The target is a PRC-barrel domain-containing protein from Novosphingobium, and the sequence used here may cover just one domain of it.

Target sequence: MKSLLLALTALTLSAPAFAADAPVIDRNEAIFSAEGTKLGKIDRVLPGADGTASTVRVIYRGKFITIPVQTLSTGEKGLTTSLTNAELKKL

The starting design, a helical minibinder of 78 residues: ESMVERYFKRIMRLVRRIYRVLRNNGIDDSEAYTYARAVREEAKEAHEAGDLETLIDVYENMWKFIRSRKKLKILFGV

The site lies mostly on strands and loops. It centres on target residues I59, Y60, R61, G62, K63 and F64, which offer nonpolar surface, backbone groups for hydrogen bonding, and positive charge. Around them are the basic R27, K38, K41, R44, R57 and K89, and the acidic D43.

All structures and outcomes here are model predictions, not measurements. Each variant makes changes to the binder and is compared with the baseline, the best design up to that point.

## Variant 1

E to K at position 42, with L to D at position 75, is predicted to be indistinguishable from the baseline. Binder E42, in helix 2, lies against target Y60 and R61 and hydrogen bonds to the backbone of R61 and G62, whereas lysine only grazes target K38 and L39. In helix 4, D75 gives up leucine's contacts with target R57 and F64, and binder F76 also leaves F64. The contacts do not explain why these losses cost so little. Neither change is kept.

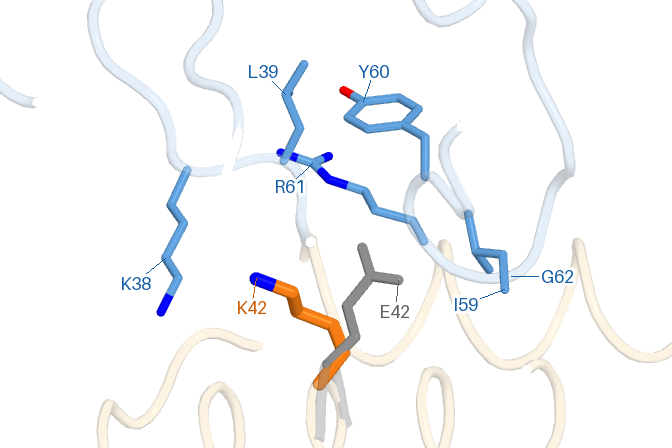
E to K at position 42 near target Y60, R61 and G62, with the old side chain gray, the new one orange and target residues blue. Each close-up shows one of several predicted models, with close polar atoms joined by dashes; the text follows the consensus of the predictions, so the two can differ.

## Variant 2

With E to Q at position 42 and V to K at position 58, predicted binding is greatly diminished. The model cannot place this variant reliably. Binder V58, in helix 3, rests against target R61, so a lysine there may be repelled, especially once the acid at 42 is neutralized.

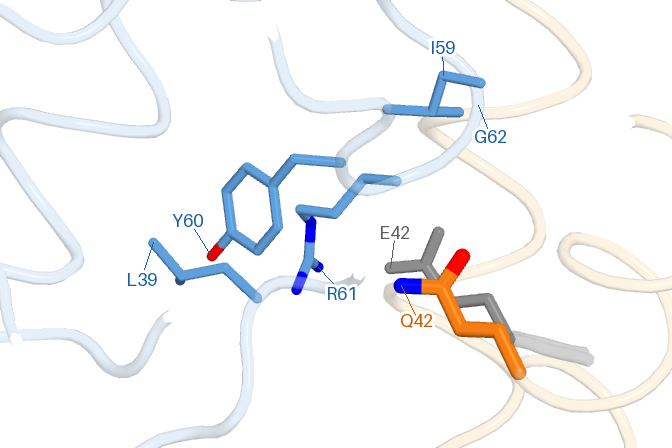
E to Q at position 42, overlaid on the earlier pose beside target Y60, R61 and G62.

## Variant 3

With E to A at position 48 and V to L at position 58, the modelled association seems to hold. Position 48 has no lasting target contact in either form, and leucine meets target R61 as valine does, suggesting room for a larger nonpolar group. Binder R37 no longer sits near the like charge of target K41, without evident benefit. The baseline stays.

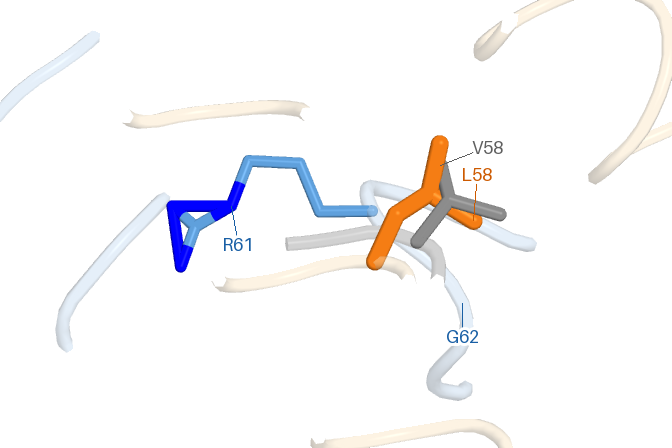
V to L at position 58, beside target R61 and G62.

## Variant 4

Y to R at position 35, with E to R at position 42, gives a large predicted affinity loss. No dependable pose emerges. Binder Y35 normally covers target I59, G62 and F64 and hydrogen bonds to the G62 backbone. Replacing both this ring and an acid with arginines plausibly suits a basic, partly nonpolar surface poorly.

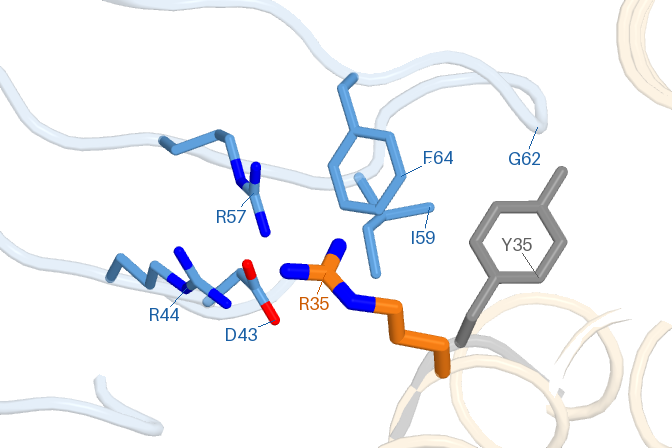
Y to R at position 35, overlaid on the earlier pose near target I59, G62 and F64.

## Variant 5

T to R at position 34 and L to I at position 75 bring predicted binding up. Binder T34 only brushes the target, while the longer arginine reaches target D43 and hydrogen bonds to N28, despite the nearby positive charge of R27. I75 keeps leucine's backbone hydrogen bond to target R57 and its contact with F64. The new contacts point to R34, though its effect is not isolated. Both changes enter the baseline.

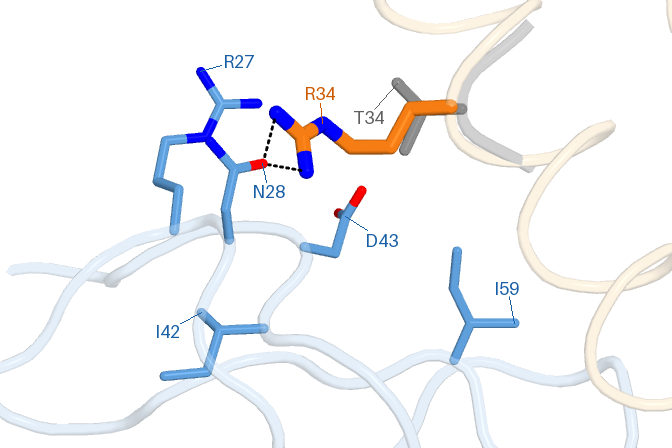
T to R at position 34, among target R27, N28 and D43.

## Variant 6

R to F at position 34, with V to E at position 58, is predicted to hurt binding badly. The binder's placement becomes uncertain. Phenylalanine cannot reproduce arginine's polar contacts around target N28 and D43. Glutamate might seem a natural partner for target R61, but position 58 may need a nonpolar side chain, since both charges tried there occur in much weaker predictions.

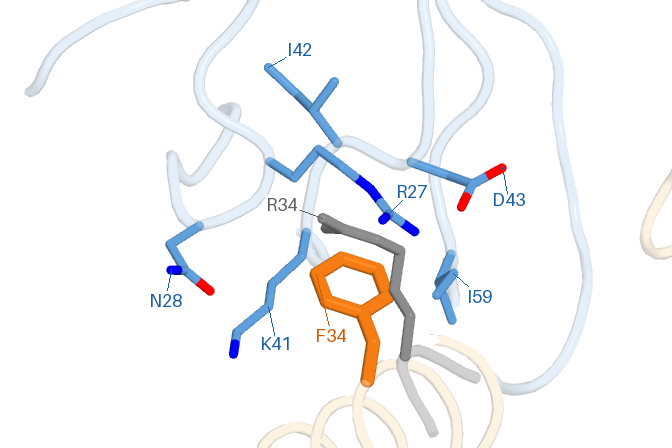
R to F at position 34, near target R27, N28 and D43.

## Variant 7

Y to F at position 35, with F to V at position 65, is predicted to bind far more loosely than the baseline. Binder F35 still touches target I59 and F64, but without a hydroxyl it loses the hydrogen bond to the G62 backbone. The small V65 no longer reaches target F64. Binder V58 gains contact with G62, apparently too little to offset the missing bond, the missing ring, or both.

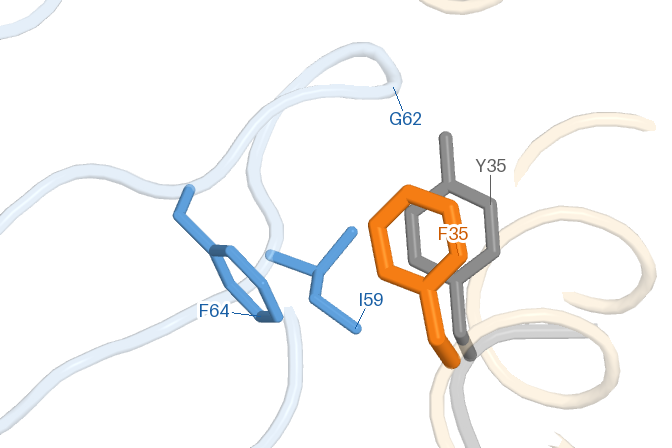
Y to F at position 35, against target I59, G62 and F64.

## Variant 8

In the presence of E to K at position 42 and D to L at position 57, predicted binding falls sharply. The model finds no convincing arrangement. Binder D57 forms a salt bridge with target R61, so the pair removes two acids around that arginine. K42 is tolerated in variant 1, which suggests that losing D57, or the combination, is responsible.

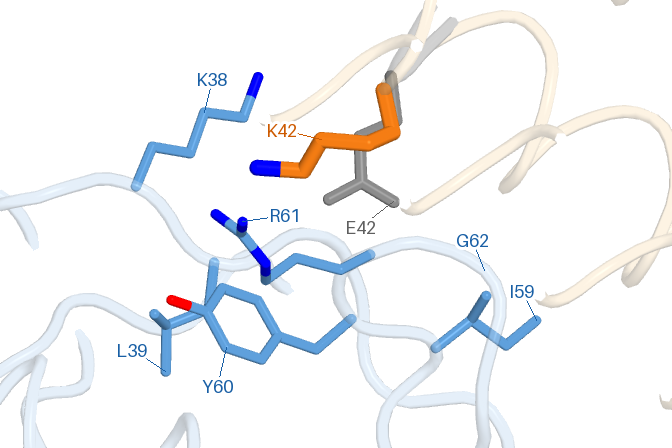
E to K at position 42, overlaid on the earlier pose near target Y60, R61 and G62.

## Variant 9

With R to S at position 37 and T to F at position 54, the modelled association seems to improve. Serine makes no lasting contact, but removes a positive charge close to target K41. F54 trades threonine's hydrogen bond to target R61 for packing against both Y60 and R61, while binder D57 stops packing against R61. An aromatic face suits a tyrosine ring and an arginine's flat end, so better packing and less repulsion may both contribute. Both changes are carried forward.

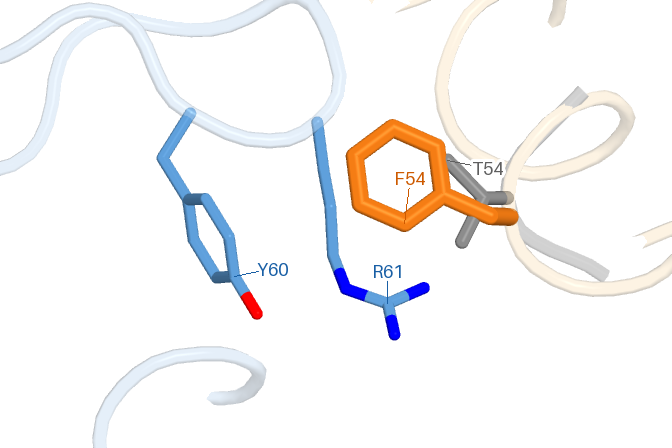
T to F at position 54, beside target Y60 and R61.

## Variant 10

The variant with R to I at position 34 and F to H at position 54 shows a predicted affinity loss. In the baseline, binder R34 now forms a salt bridge with target D43 and lies along R27, whereas isoleucine only skims D43 and I59. The smaller, more polar H54 keeps target R61 but loses Y60. Binder D57 regains its packing against R61, which appears not to compensate.

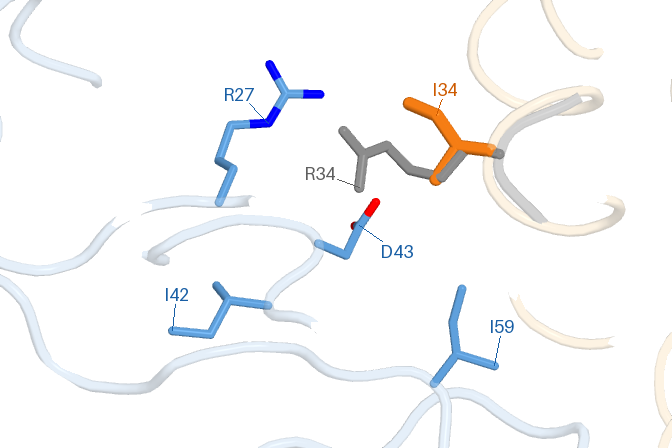
R to I at position 34, near target R27, D43 and I59.

## Variant 11

E to D at position 31 and I to Y at position 75 leave predicted binding flat. The shorter acid keeps the salt bridges to target R27 and R44 and is no longer close to D43. Y75 repeats isoleucine's contacts with target R57 and F64. Its hydrogen bond to R57 comes from the binder's backbone, which may be why a different side chain serves. Neither change is adopted.

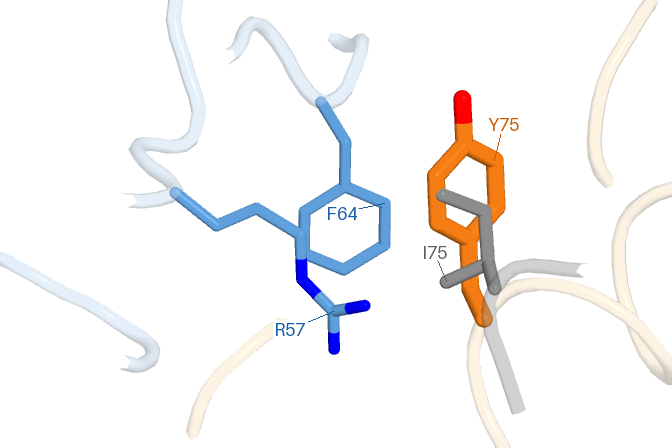
I to Y at position 75, beside target R57 and F64.

## Variant 12

I to T at position 18, with V to E at position 39, is predicted to help binding. Position 18, in helix 1, stays off the interface. Binder V39 hardly reaches the target, but glutamate lies against target I59 and G62 and hydrogen bonds to the G62 backbone, a bond that binder E42 gives up along with its packing on R61. Binder R34 adds contacts with target K41 and the I42 backbone. E39 is the likelier cause, and both changes join the baseline.

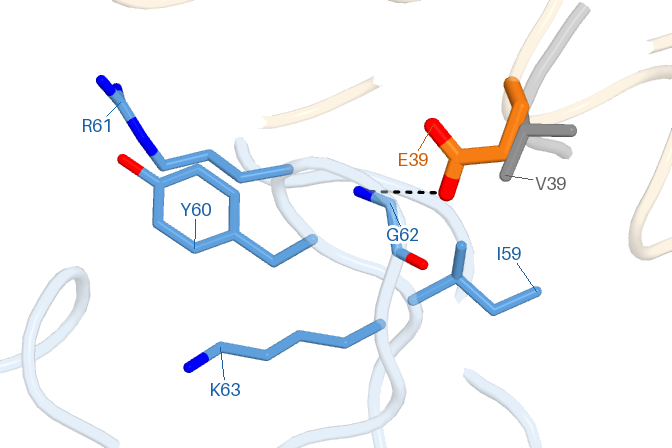
V to E at position 39, near target I59 and G62.

## Variant 13

E to V at position 39, with E to S at position 42, is expected to bind much more loosely. No reliable pose is found. The two glutamates hydrogen bond to the backbone of target G62 and R61, respectively. Earlier baselines manage with V39 while E42 makes both bonds, so the trouble may be having neither glutamate to hold this loop.

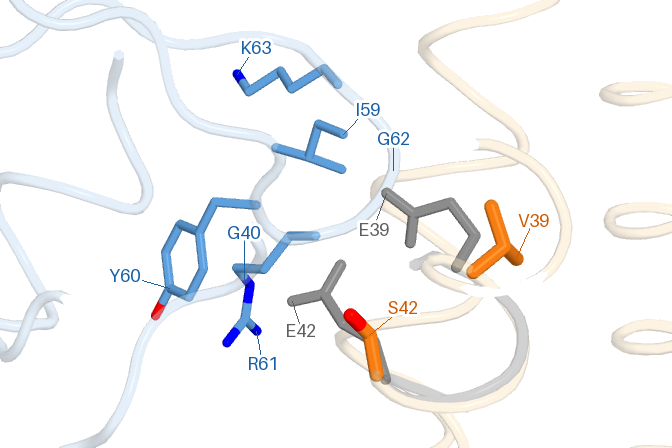
E to S at position 42 and E to V at position 39, overlaid on the earlier pose near target Y60, R61 and G62.

## Variant 14

With E to D at position 53 and F to I at position 76, predicted binding is diminished. Binder E53 forms a salt bridge with target K89, which the shorter aspartate does not reach. I76 still touches target F64 and adds a backbone hydrogen bond to R57. Elsewhere, binder E42 and V58 gain contacts at target G62, but Y35 loses its hydrogen bond there and R34 leaves target K41. Either the lost salt bridge or this rearrangement could be responsible.

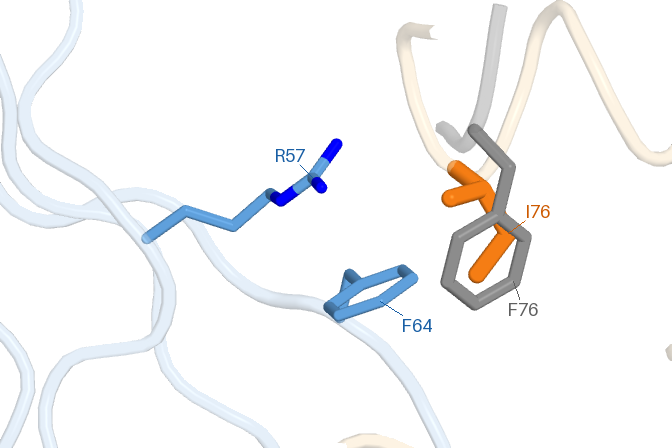
F to I at position 76, beside target R57 and F64.

## Variant 15

With E to Q at position 39 and E to L at position 42, the modelled association seems to deteriorate. Q39 preserves the hydrogen bond to the target G62 backbone but loses I59. L42 touches only target G40, giving up Y60 and the bond to the R61 backbone. Binder R34 exchanges target K41 for N28. The weaker hold on the loop and the removal of two negative charges are both plausible causes.

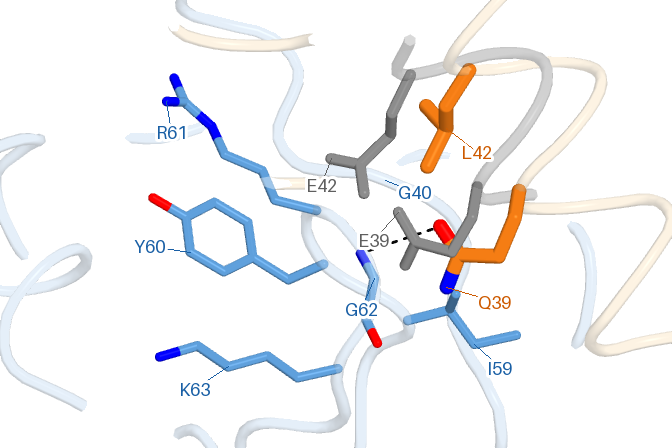
E to Q at position 39 and E to L at position 42, near target G40, Y60, R61 and G62.

## Variant 16

E to D at position 42, with N to K at position 61, produces a large predicted affinity loss. The model settles on no trustworthy pose. Binder N61 hydrogen bonds to the backbone of target R61 and touches G62 and K63, so lysine would bring positive charge between two basic residues. D42 keeps its charge but may be too short for glutamate's contacts.

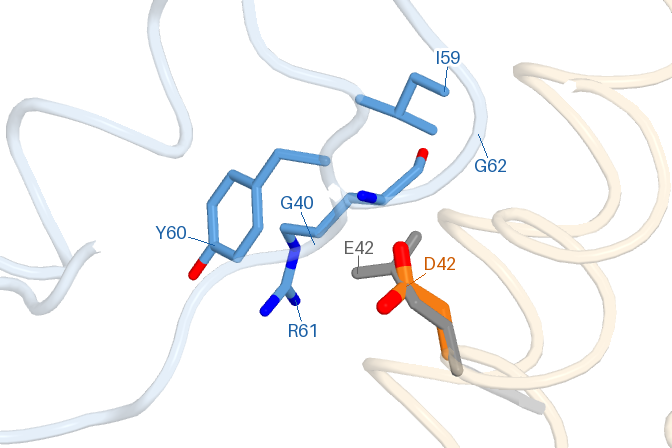
E to D at position 42, overlaid on the earlier pose near target Y60 and R61.

## Variant 17

E to D at position 31 and F to Y at position 54 move predicted binding up. D31 retains the salt bridge to target R44, loses the one to R27 and remains near D43. Binder F54 touches only target R61 in the current baseline, while tyrosine engages Y60 as well. Since D31 also appears in the neutral variant 11, Y54 is the more likely source of the gain. Both changes are kept.

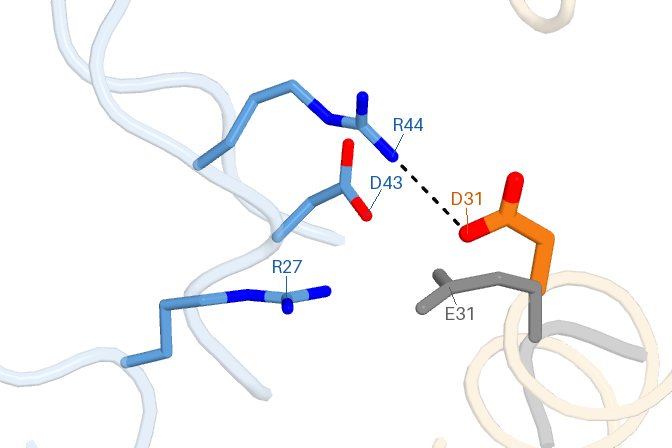
E to D at position 31, among target R27, D43 and R44.

## Variant 18

E to D at position 42, with Y to K at position 54, is predicted to harm binding severely. The complex cannot be modelled with confidence. Lysine replaces the ring lying against target Y60 and R61 with a charge that R61 would likely repel. The shortened acid at 42 may further loosen the same patch.

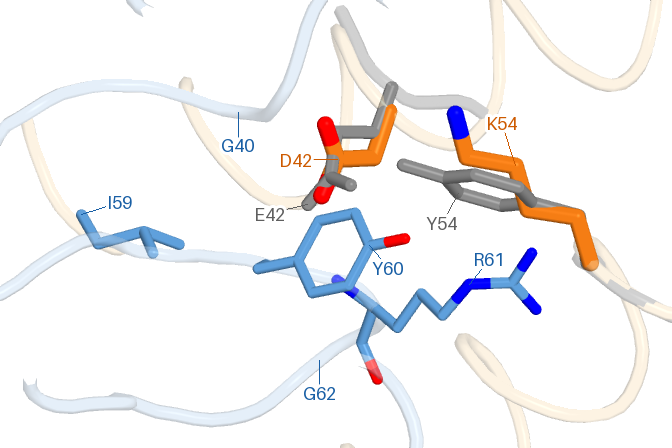
E to D at position 42, overlaid on the earlier pose near target G40, Y60 and R61.

## Variant 19

D to L at position 31, with E to K at position 42, is predicted to be far looser than the baseline. Its position on the target is unresolved. Leucine cannot form the salt bridge with target R44, and K42 reverses a charge near R61. As in variant 8, K42 fares badly when a second acid is removed, suggesting that overall charge complementarity matters.

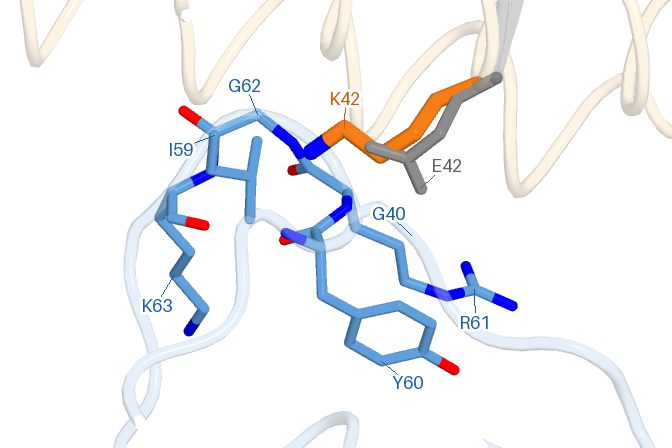
E to K at position 42, overlaid on the earlier pose near target G40, Y60 and R61.

## The resulting design

The best design is variant 17: ESMVERYFKRIMRLVRRTYRVLRNNGIDDSDAYRYASAEREEAKEAHEAGDLEYLIDVYENMWKFIRSRKKLKIIFGV

It differs from the start by T18, D31, R34, S37, E39, Y54 and I75. It is predicted to bind far better than the starting design, and its interface is modelled with confidence.

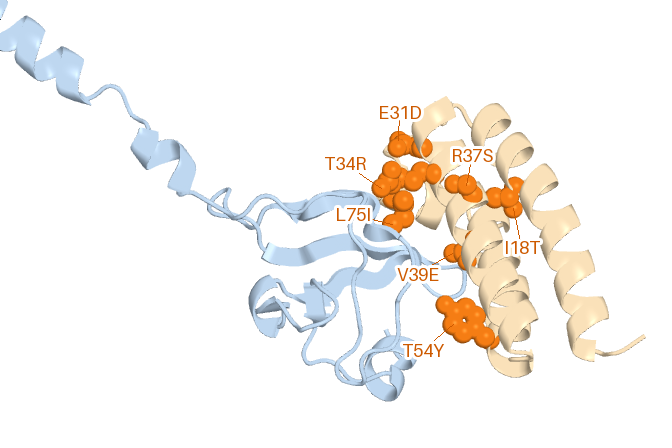
The final complex, with the target pale blue, the binder pale orange and side chains that differ from the start as orange spheres.

## What this target wants

The predictions favor a binder that grips the backbone of target R61 and G62 and covers the surface around them. Binder Y35, E39, E42 and N61 supply the hydrogen bonds. A large aromatic at 54, preferably tyrosine, meets target Y60 and R61, supported by a nonpolar residue at 58. Binder Y35, F65 and F76 surround target F64, while position 75 is more forgiving.

Around this core, the predictions favor acids facing basic residues: binder D31 or E31 with target R44, E45 with K38, E53 with K89, and D57 with R61. Binder R34 is a useful positive charge, reaching the region around target D43 and, in the final design, the backbone of R27 and I42.

The predictions argue against adding positive charge near target R61, placing either charge at binder position 58, stripping away acids, or losing the Y35 hydroxyl and F65 ring together. Glutamate is the safest choice at 42, although one variant tolerates lysine. Because every variant pairs two changes, these preferences for single positions remain inferences.